# Reading nanobody mutations against a Brevundimonas DUF3828 protein

The target is a DUF3828 domain-containing protein from Brevundimonas.

Target sequence: MRLVALLTTALVTTGCGPAAINTSGEAASDAGVTEQTTAQTGTQPQARAEVEIETFARELYTQMFEDGLAPLDEANRGLWTPEAWAAIEAAWARDPGAISADPLCFCQDPTGMEAGTITARFTGDDAAEAVVALSPAGEPVQVTLRLKRIDDVWRIEDVLDPDGGSFRQALADGRA

Starting nanobody, numbered sequentially rather than by an antibody scheme: EVQLVESGGGLVQAGGSLRLSCVASGIISNLNFMAWYRQPPGNERDWVATIHGDDLKYADSVKGRFTVSRDNAKNTLYLQMNSLEPEDTATYYCWDAYRIIWGQGTLVTVSS

In silico complex, binder last:
């Protein structure tokens, strides 16, 4: 019915929302602790937040490939920023077939596809990118999720194809 | 895992009728945004009809002759084709706009 689970998993931002407090763990890691990590330096808040983004992206693609999450289903509009969703709707209003490939993989058939390495970084206080290696039958390809945090929830603002082409721009150009 | 399978195509004389079915299987939760396309022999795939929520849209060439509908309990999309013309000869494909998947197609041949 809806991917509230992803949105409630996007409540993983809970780790992010309380991360300022949560960095209480090490910054906040729990760890004060018997670090089972060998890290001897103080926690770097950006590194912890990058793990949060990697987790978000991992869970998104797991739901897509294993649970059949359809990122364009209107029940899942909360995955997207309001501006990105508006661009999707505008494209559909011009042409019901305006989107011919799934924007999270730029593919028409995700059968057998997996998400491999995910590398994330902040690009601003409430902005991040996740570079996701996708492994269809063939050479791995990369997509880049551009993410924004809105009300403590990470949402997809744009997706870049392996050549750096923007899904949002493709929607505007009628080429998605 | 997720598949769309069309059926109901065949040979029909001009003026006749056919009903196509598209059965969705696998992890498909609804048929809220679906479409029919067709590919005439040797030509590009053309849009025929869309069902999106309660909104029904048709290509000008089929308005009044074709009707799209769905039965979510059976995970099936239908295309009722009446008053068929030889120009309707094509392989017909169903399309799921949310999942960006095509069926394998069913051939409709309309003889003069």
């Amino acid at each position: 019915m809806r991917l509230v689970a992803l949105l409630t998993t996007a409540l993983v931002t809970t780790g992010c929302g309380p991360a300022a407090i949560n960095t209480s763990g090490e910054a906040a890691s729990d760890a004060g602790v018997t670090e089972q990590t060998t890290a001897q330096t103080g926690t770097q808040p950006q590194a912890r937040a990058e793990v949060e983004i990697e987790t978000f992206a991992r869970e998104l693609y797991t739901q897509m490939f294993e649970d059949g999450l359809a990122p364009l289903d209107e029940a899942n509009r909360g995955l997207w920023t309001p501006e990105a969703w508006a661009a999707i709707e505008a494209a559909w209003a011009r042409d019901p077939g305006a989107i011919s490939a799934d924007p999270l993989c730029f593919c028409q058939d995700p059968t057998g596809m997996e998400a491999g390495t995910i590398t994330a970084r902040f690009t601003g206080d409430d902005a991040a990118e996740a570079v996701v290696a996708l492994s269809p039958a063939g050479e791995p390809v990369q997509v880049t999720l551009r993410l924004k945090r809105i009300d403590d929830v990470w949402r997809i603002e744009d997706v870049l194809d392996p050549d750096g082409g923007s899904f949002r721009q493709a929607l505007a150009d009628g080429r998605a | 895992e997720v598949q769309l399978v069309e059926s109901g195509g065949g040979l029909v004389q001009a003026g006749g009728s056919l009903r196509l079915s598209c059965v969705a299987s696998g992890i498909i939760s609804n048929l809220n945004f679906m479409a029919w396309y067709r590919q005439p022999p040797g030509n590009e795939r053309d849009w025929v009809a869309t069902i999106h929520g309660d909104d029904l849209k048709y290509a000008d060439s089929v308005k009044g002759r074709f009707t799209v509908s769905r039965d979510n309990a059976k995970n099936t999309l239908y295309l009722q084709m009446n008053s068929l013309e030889p120009e309707d000869t094509a392989t017909y494909y169903c399309w799921d706009a949310y999942r960006i998947i095509w069926g394998q197609g069913t051939l409709v041949t309309v003889s003069s």

All structures and binding effects here are predicted by computer, and none is measured in a lab.

## 1. Y98K

With Y98K, the binder is likely far looser than the starting design. Its Tyr98 in CDR3 lies against target Leu72, Asp73, Glu74 and Trp92 and hydrogen-bonds to Glu74. Lysine might seem suited to those acidic neighbors, but the model finds no reliable binding position. Charge evidently isn't enough, so we keep the starting sequence.

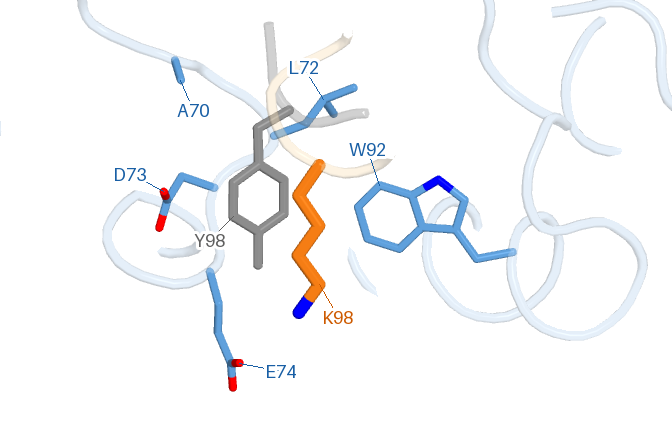
Y98K beside target Leu72, Asp73, Glu74 and Trp92, with the old side chain gray, the new one orange and target residues blue. Here and below, any dashes link polar atoms that lie close in one sampled model; the text follows the consensus of the predictions, so the two can differ.

## 2. Y98A

Following Y98A, the binder is predicted to bind much more strongly. Alanine keeps the contacts with target Leu72 and Asp73 but gives up Glu74 and Trp92. Binder His52 also loses its hydrogen bond to Glu74, while Ser29 gains one to Asp73. My reading is that a small side chain lets the surrounding loops settle better. This becomes the working design.

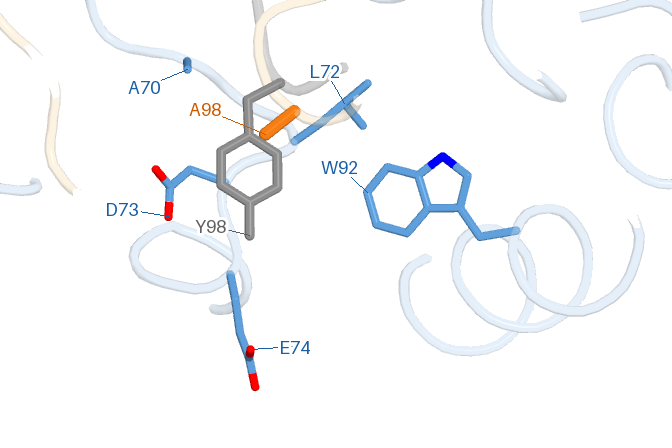
Y98A near target Leu72, Asp73, Glu74 and Trp92.

## 3. G53K

According to the prediction, G53K makes the binder about as good at holding the target as before. The CDR2 glycine has no lasting contact, whereas lysine forms salt bridges with target Glu74 and Glu89. It also approaches the target's positive Arg77, which may cancel the benefit. We don't keep it.

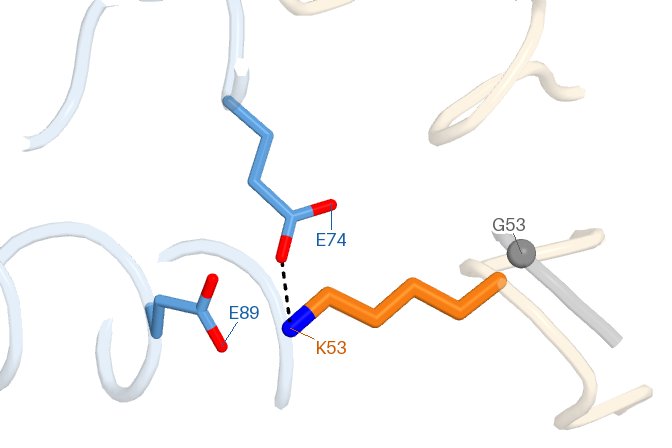
G53K with target Glu74 and Glu89.

## 4. F33L and A97L

If F33L and A97L are applied, predicted binding drops sharply. In the working design, Phe33 in CDR1 rests against target Trp92 and Pro96, and Ala97 in CDR3 also meets Trp92. The variant has no dependable docked structure. Losing the flat ring or crowding the tryptophan could each be responsible, and both mutations are dropped.

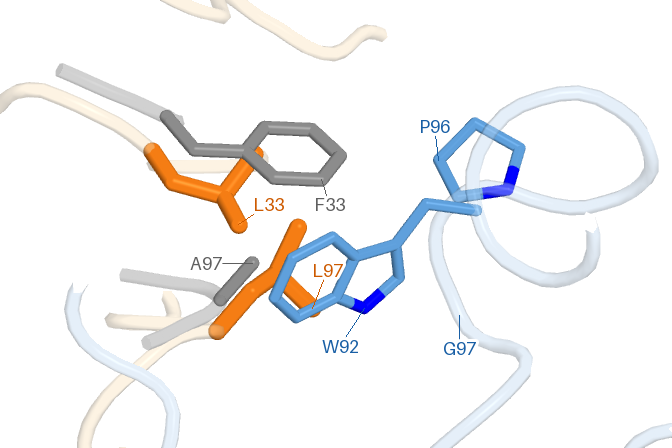
F33L and A97L around target Trp92, Pro96 and Gly97.

## 5. H52N

If we introduce H52N, we can expect looser binding. His52 in CDR2 only grazes target Trp92, and asparagine makes no consistent contact. Binder Asn32 also loses its hydrogen bond to Glu74, so the histidine may help position its neighbors. It stays.

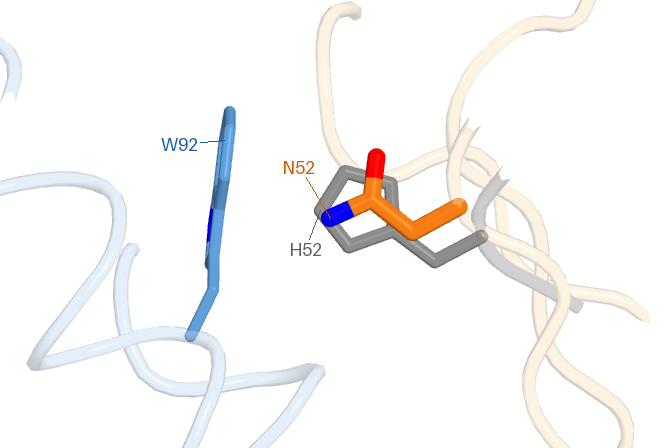
H52N next to target Trp92.

## 6. F33Y and A97D

For F33Y with A97D, predicted affinity falls far below the working design. Both binder positions normally touch target Trp92, but this variant cannot be placed with confidence. Aspartate would put a charge against an aromatic ring on an already acidic surface, which makes it a suspect, though the pair alone can't settle that. Neither is kept.

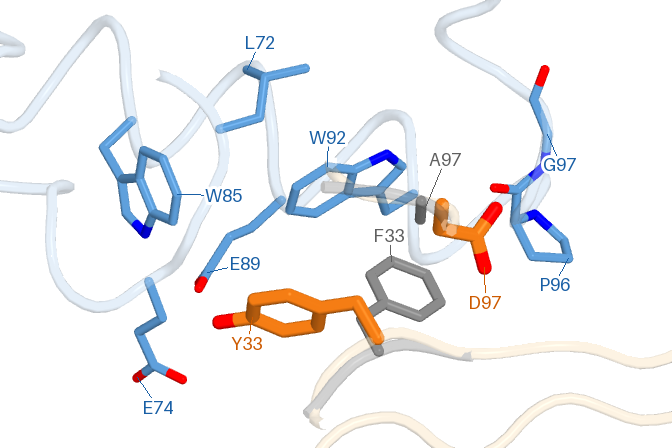
F33Y and A97D overlaid on the earlier design's pose, with target Glu74, Glu89, Trp92 and Pro96.

## 7. F33Y and G53K

With F33Y and G53K, the binder is likely tighter than the working design. Tyr33 keeps target Trp92, trades Pro96 for Glu74, and hydrogen-bonds to Glu89. Lys53 again pairs with both glutamates, close to Arg77. Elsewhere in the binder, Ala35 meets Pro96, His52 meets Ala93, and Lys57 hydrogen-bonds to the Ala93 backbone.

Since G53K alone changes little, the gain points to the tyrosine, by itself or together with the lysine. Its hydroxyl plausibly lets one side chain serve both an aromatic and an acidic partner. Both mutations join the working design.

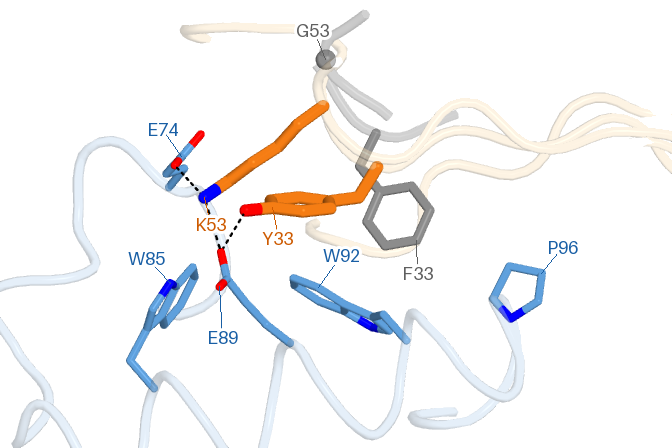
F33Y and G53K with target Glu74, Trp85, Glu89, Trp92 and Pro96.

## 8. A35Y

Following A35Y, the binder is predicted to bind far more weakly. The methyl group of Ala35, in CDR1, sits against target Pro96, and with tyrosine there the model yields no convincing complex. The ring probably takes up space that the proline's loop needs. We keep alanine.

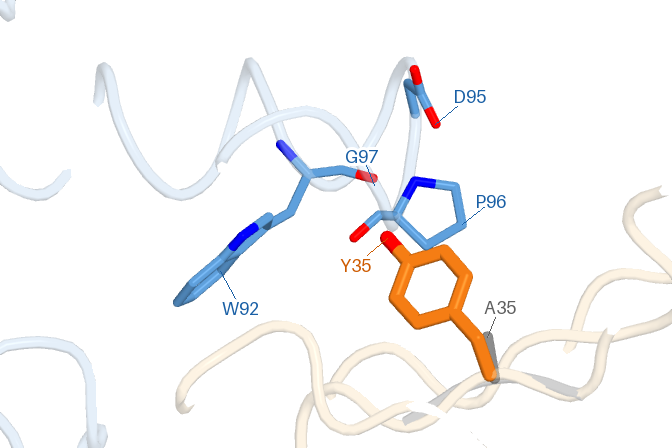
A35Y overlaid on the earlier design's pose, near target Trp92, Asp95, Pro96 and Gly97.

## 9. K57I

According to the prediction, K57I makes the binder better at holding the target. This CDR2 position loses its hydrogen bond to the backbone of target Ala93, and isoleucine forms no stable contact in its place. The binder's Asn30 also loses a hydrogen bond to Asp73, and Lys53 its salt bridge to Glu74.

In exchange, Tyr33 fits against Glu89, framework Tyr37 reaches Pro96, and His52 hydrogen-bonds to the Glu89 backbone. The benefit looks indirect, perhaps a better seating on the helix carrying Glu89. K57I is carried forward.

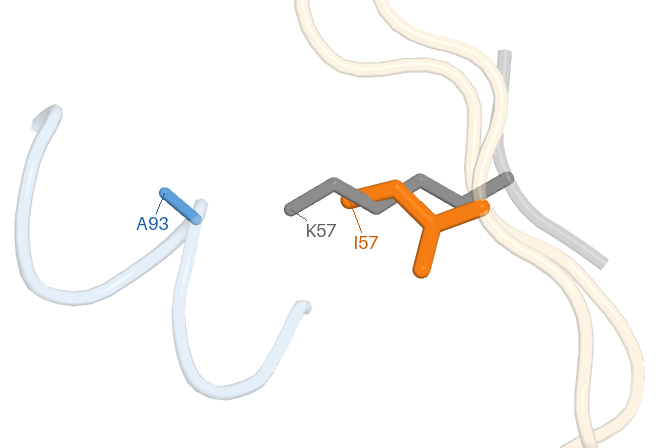
K57I near target Ala93.

## 10. I100L

If I100L is applied, predicted binding goes down. Ile100 in CDR3 nestles against target Leu72, Ser100 and Ala101. Leucine keeps these and adds Ile99 and Asp102, but binder Trp95 loses Gly97 and Ala98 loses Leu72. Moving the side chain's branch point may nudge the rest of CDR3 out of place, so wider contact here needn't help. Isoleucine stays.

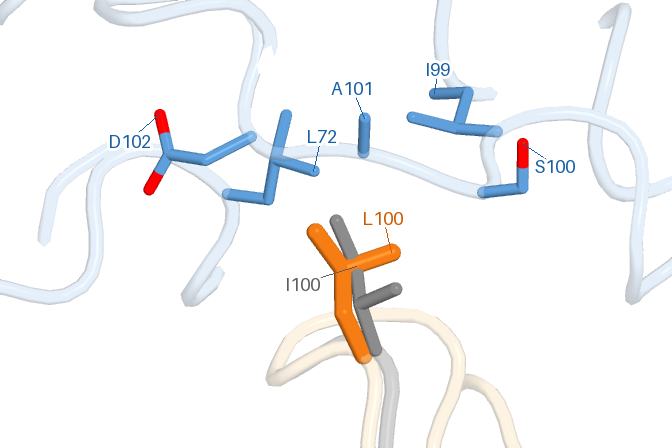
I100L among target Leu72, Ile99, Ser100, Ala101 and Asp102.

## 11. I28T

If we introduce I28T, we can expect roughly steady binding. Ile28 in CDR1 just brushes target Asp73, and threonine makes no regular contact, while binder Tyr33 picks up Trp85. Position 28 seems peripheral, and the working design is unchanged.

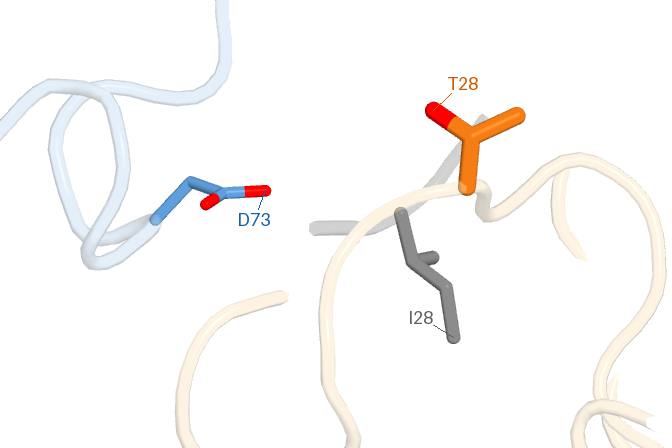
I28T beside target Asp73.

## 12. S29T and Y33N

For S29T with Y33N, predicted affinity declines. Thr29 loses serine's hydrogen bond to target Asp73. Asn33 still touches Trp92 but gives up tyrosine's contacts with Glu74 and Glu89, including the hydrogen bond. Binder Thr50 slips off Pro96, and His52 loses Trp92 and the Glu89 backbone.

Asn30 regains Asp73 and Lys53 regains Glu74, apparently without making up the difference. Either mutation could be responsible, and we keep neither.

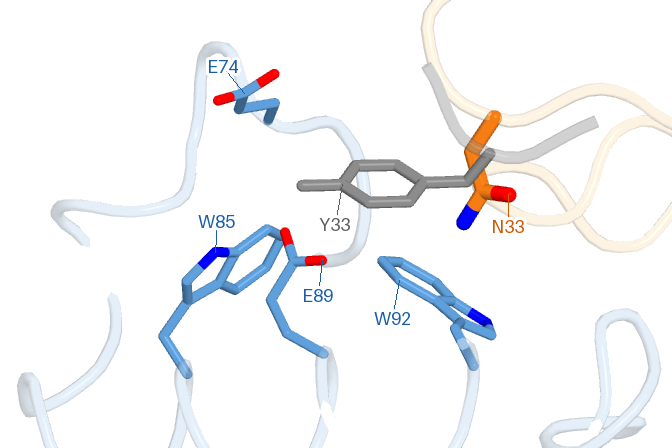
Y33N with target Glu74, Trp85, Glu89 and Trp92.

## 13. Y33W and I100M

With Y33W and I100M, the binder is likely far looser, and its position on the target becomes uncertain. Tryptophan is bulkier than tyrosine and lacks the hydroxyl that suits target Glu89. Methionine replaces a compact, branched side chain with a flexible one beside target Leu72. Their effects can't be separated, and both are discarded.

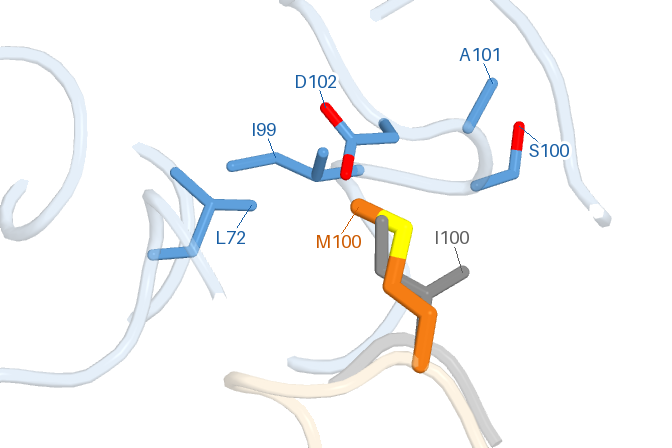
I100M near target Leu72, Ile99, Ser100, Ala101 and Asp102.

## 14. A97N and A98R

Following A97N and A98R, the binder is predicted to bind far more weakly, with no trustworthy docking. Both alanines now lie against target Trp92, and Ala98 also touches Leu72. Larger polar side chains probably fit this close, hydrophobic contact poorly, though neither is tested alone. Both alanines stay.

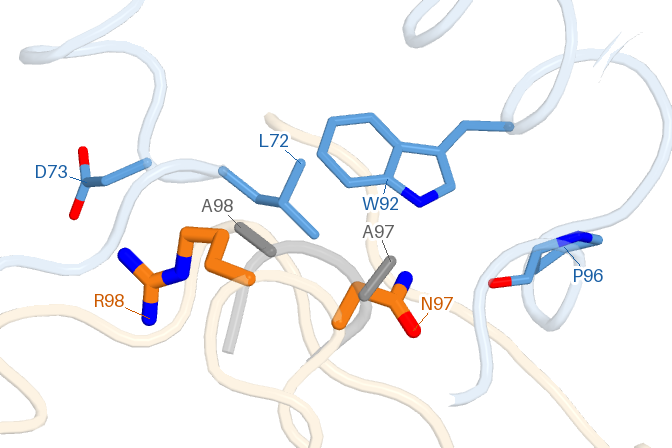
A97N and A98R around target Leu72, Asp73, Trp92 and Pro96.

## 15. I28L and I100F

According to the prediction, I28L with I100F makes the binder much worse at holding the target. No credible complex emerges. Since binder position 28 hardly reaches target Asp73 and tolerates threonine, I suspect the phenylalanine is too bulky against Leu72, Ser100 and Ala101. That remains an inference, and both mutations are dropped.

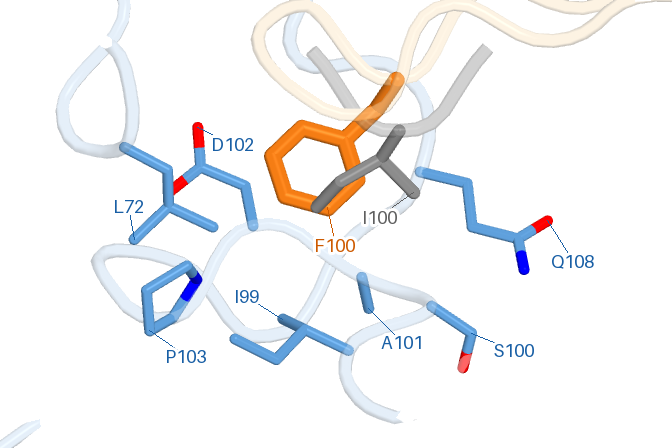
I100F near target Leu72, Ile99, Ser100, Ala101 and Asp102.

## 16. A98L

If A98L is applied, predicted binding falls steeply and the model no longer settles on a placement. Leucine is hydrophobic like the alanine's target partners, Leu72 and Trp92, so size or shape is the likelier problem. The original tyrosine does dock, perhaps helped by its flat ring and hydrogen bond, but it too fares far worse than alanine. Ala98 stays.

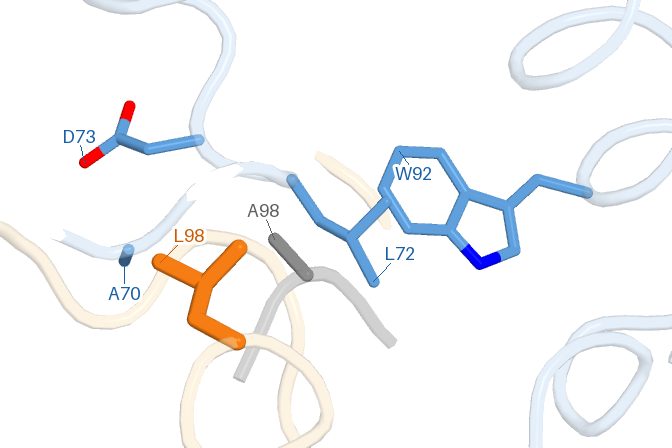
A98L with target Ala70, Leu72, Asp73 and Trp92.

## What this target wants from a binder

The best design overall is design 9, which carries F33Y, G53K, K57I and Y98A. It is predicted to bind far better than the start, with a confidently modelled interface.

Final sequence: EVQLVESGGGLVQAGGSLRLSCVASGIISNLNYMAWYRQPPGNERDWVATIHKDDLIYADSVKGRFTVSRDNAKNTLYLQMNSLEPEDTATYYCWDAARIIWGQGTLVTVSS

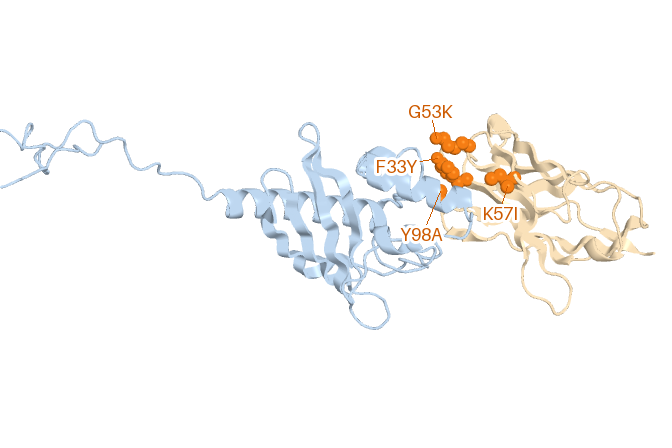
The final complex, with the target pale blue, the binder pale orange and side chains that differ from the start as orange spheres.

The predictions favor a close fit around target Trp92, Leu72 and Pro96. Trp92 is met by binder Tyr33, His52, Ala97 and Ala98, and Leu72 by Ala98 and Ile100. Pro96 is surrounded by Ala35, Tyr37, Trp47, Thr50 and Trp95. Alanine is preferred at 35 and 98, and probably at 97, although that position only changes in paired mutations. At 100, even the swap from isoleucine to leucine is unfavorable.

The target's acidic residues take polar partners. Asp73 pairs with binder Ser29 and Arg99, Glu74 with Asn30 and Asn32, and Glu89 with Tyr33 and Lys53. The predictions favor tyrosine at 33 alongside lysine at 53, histidine over asparagine at 52, and isoleucine over lysine at 57, where the effect seems indirect.

They argue against enlarging the interface alanines, putting charge at 98, and assuming that an extra salt bridge or contact will improve a design.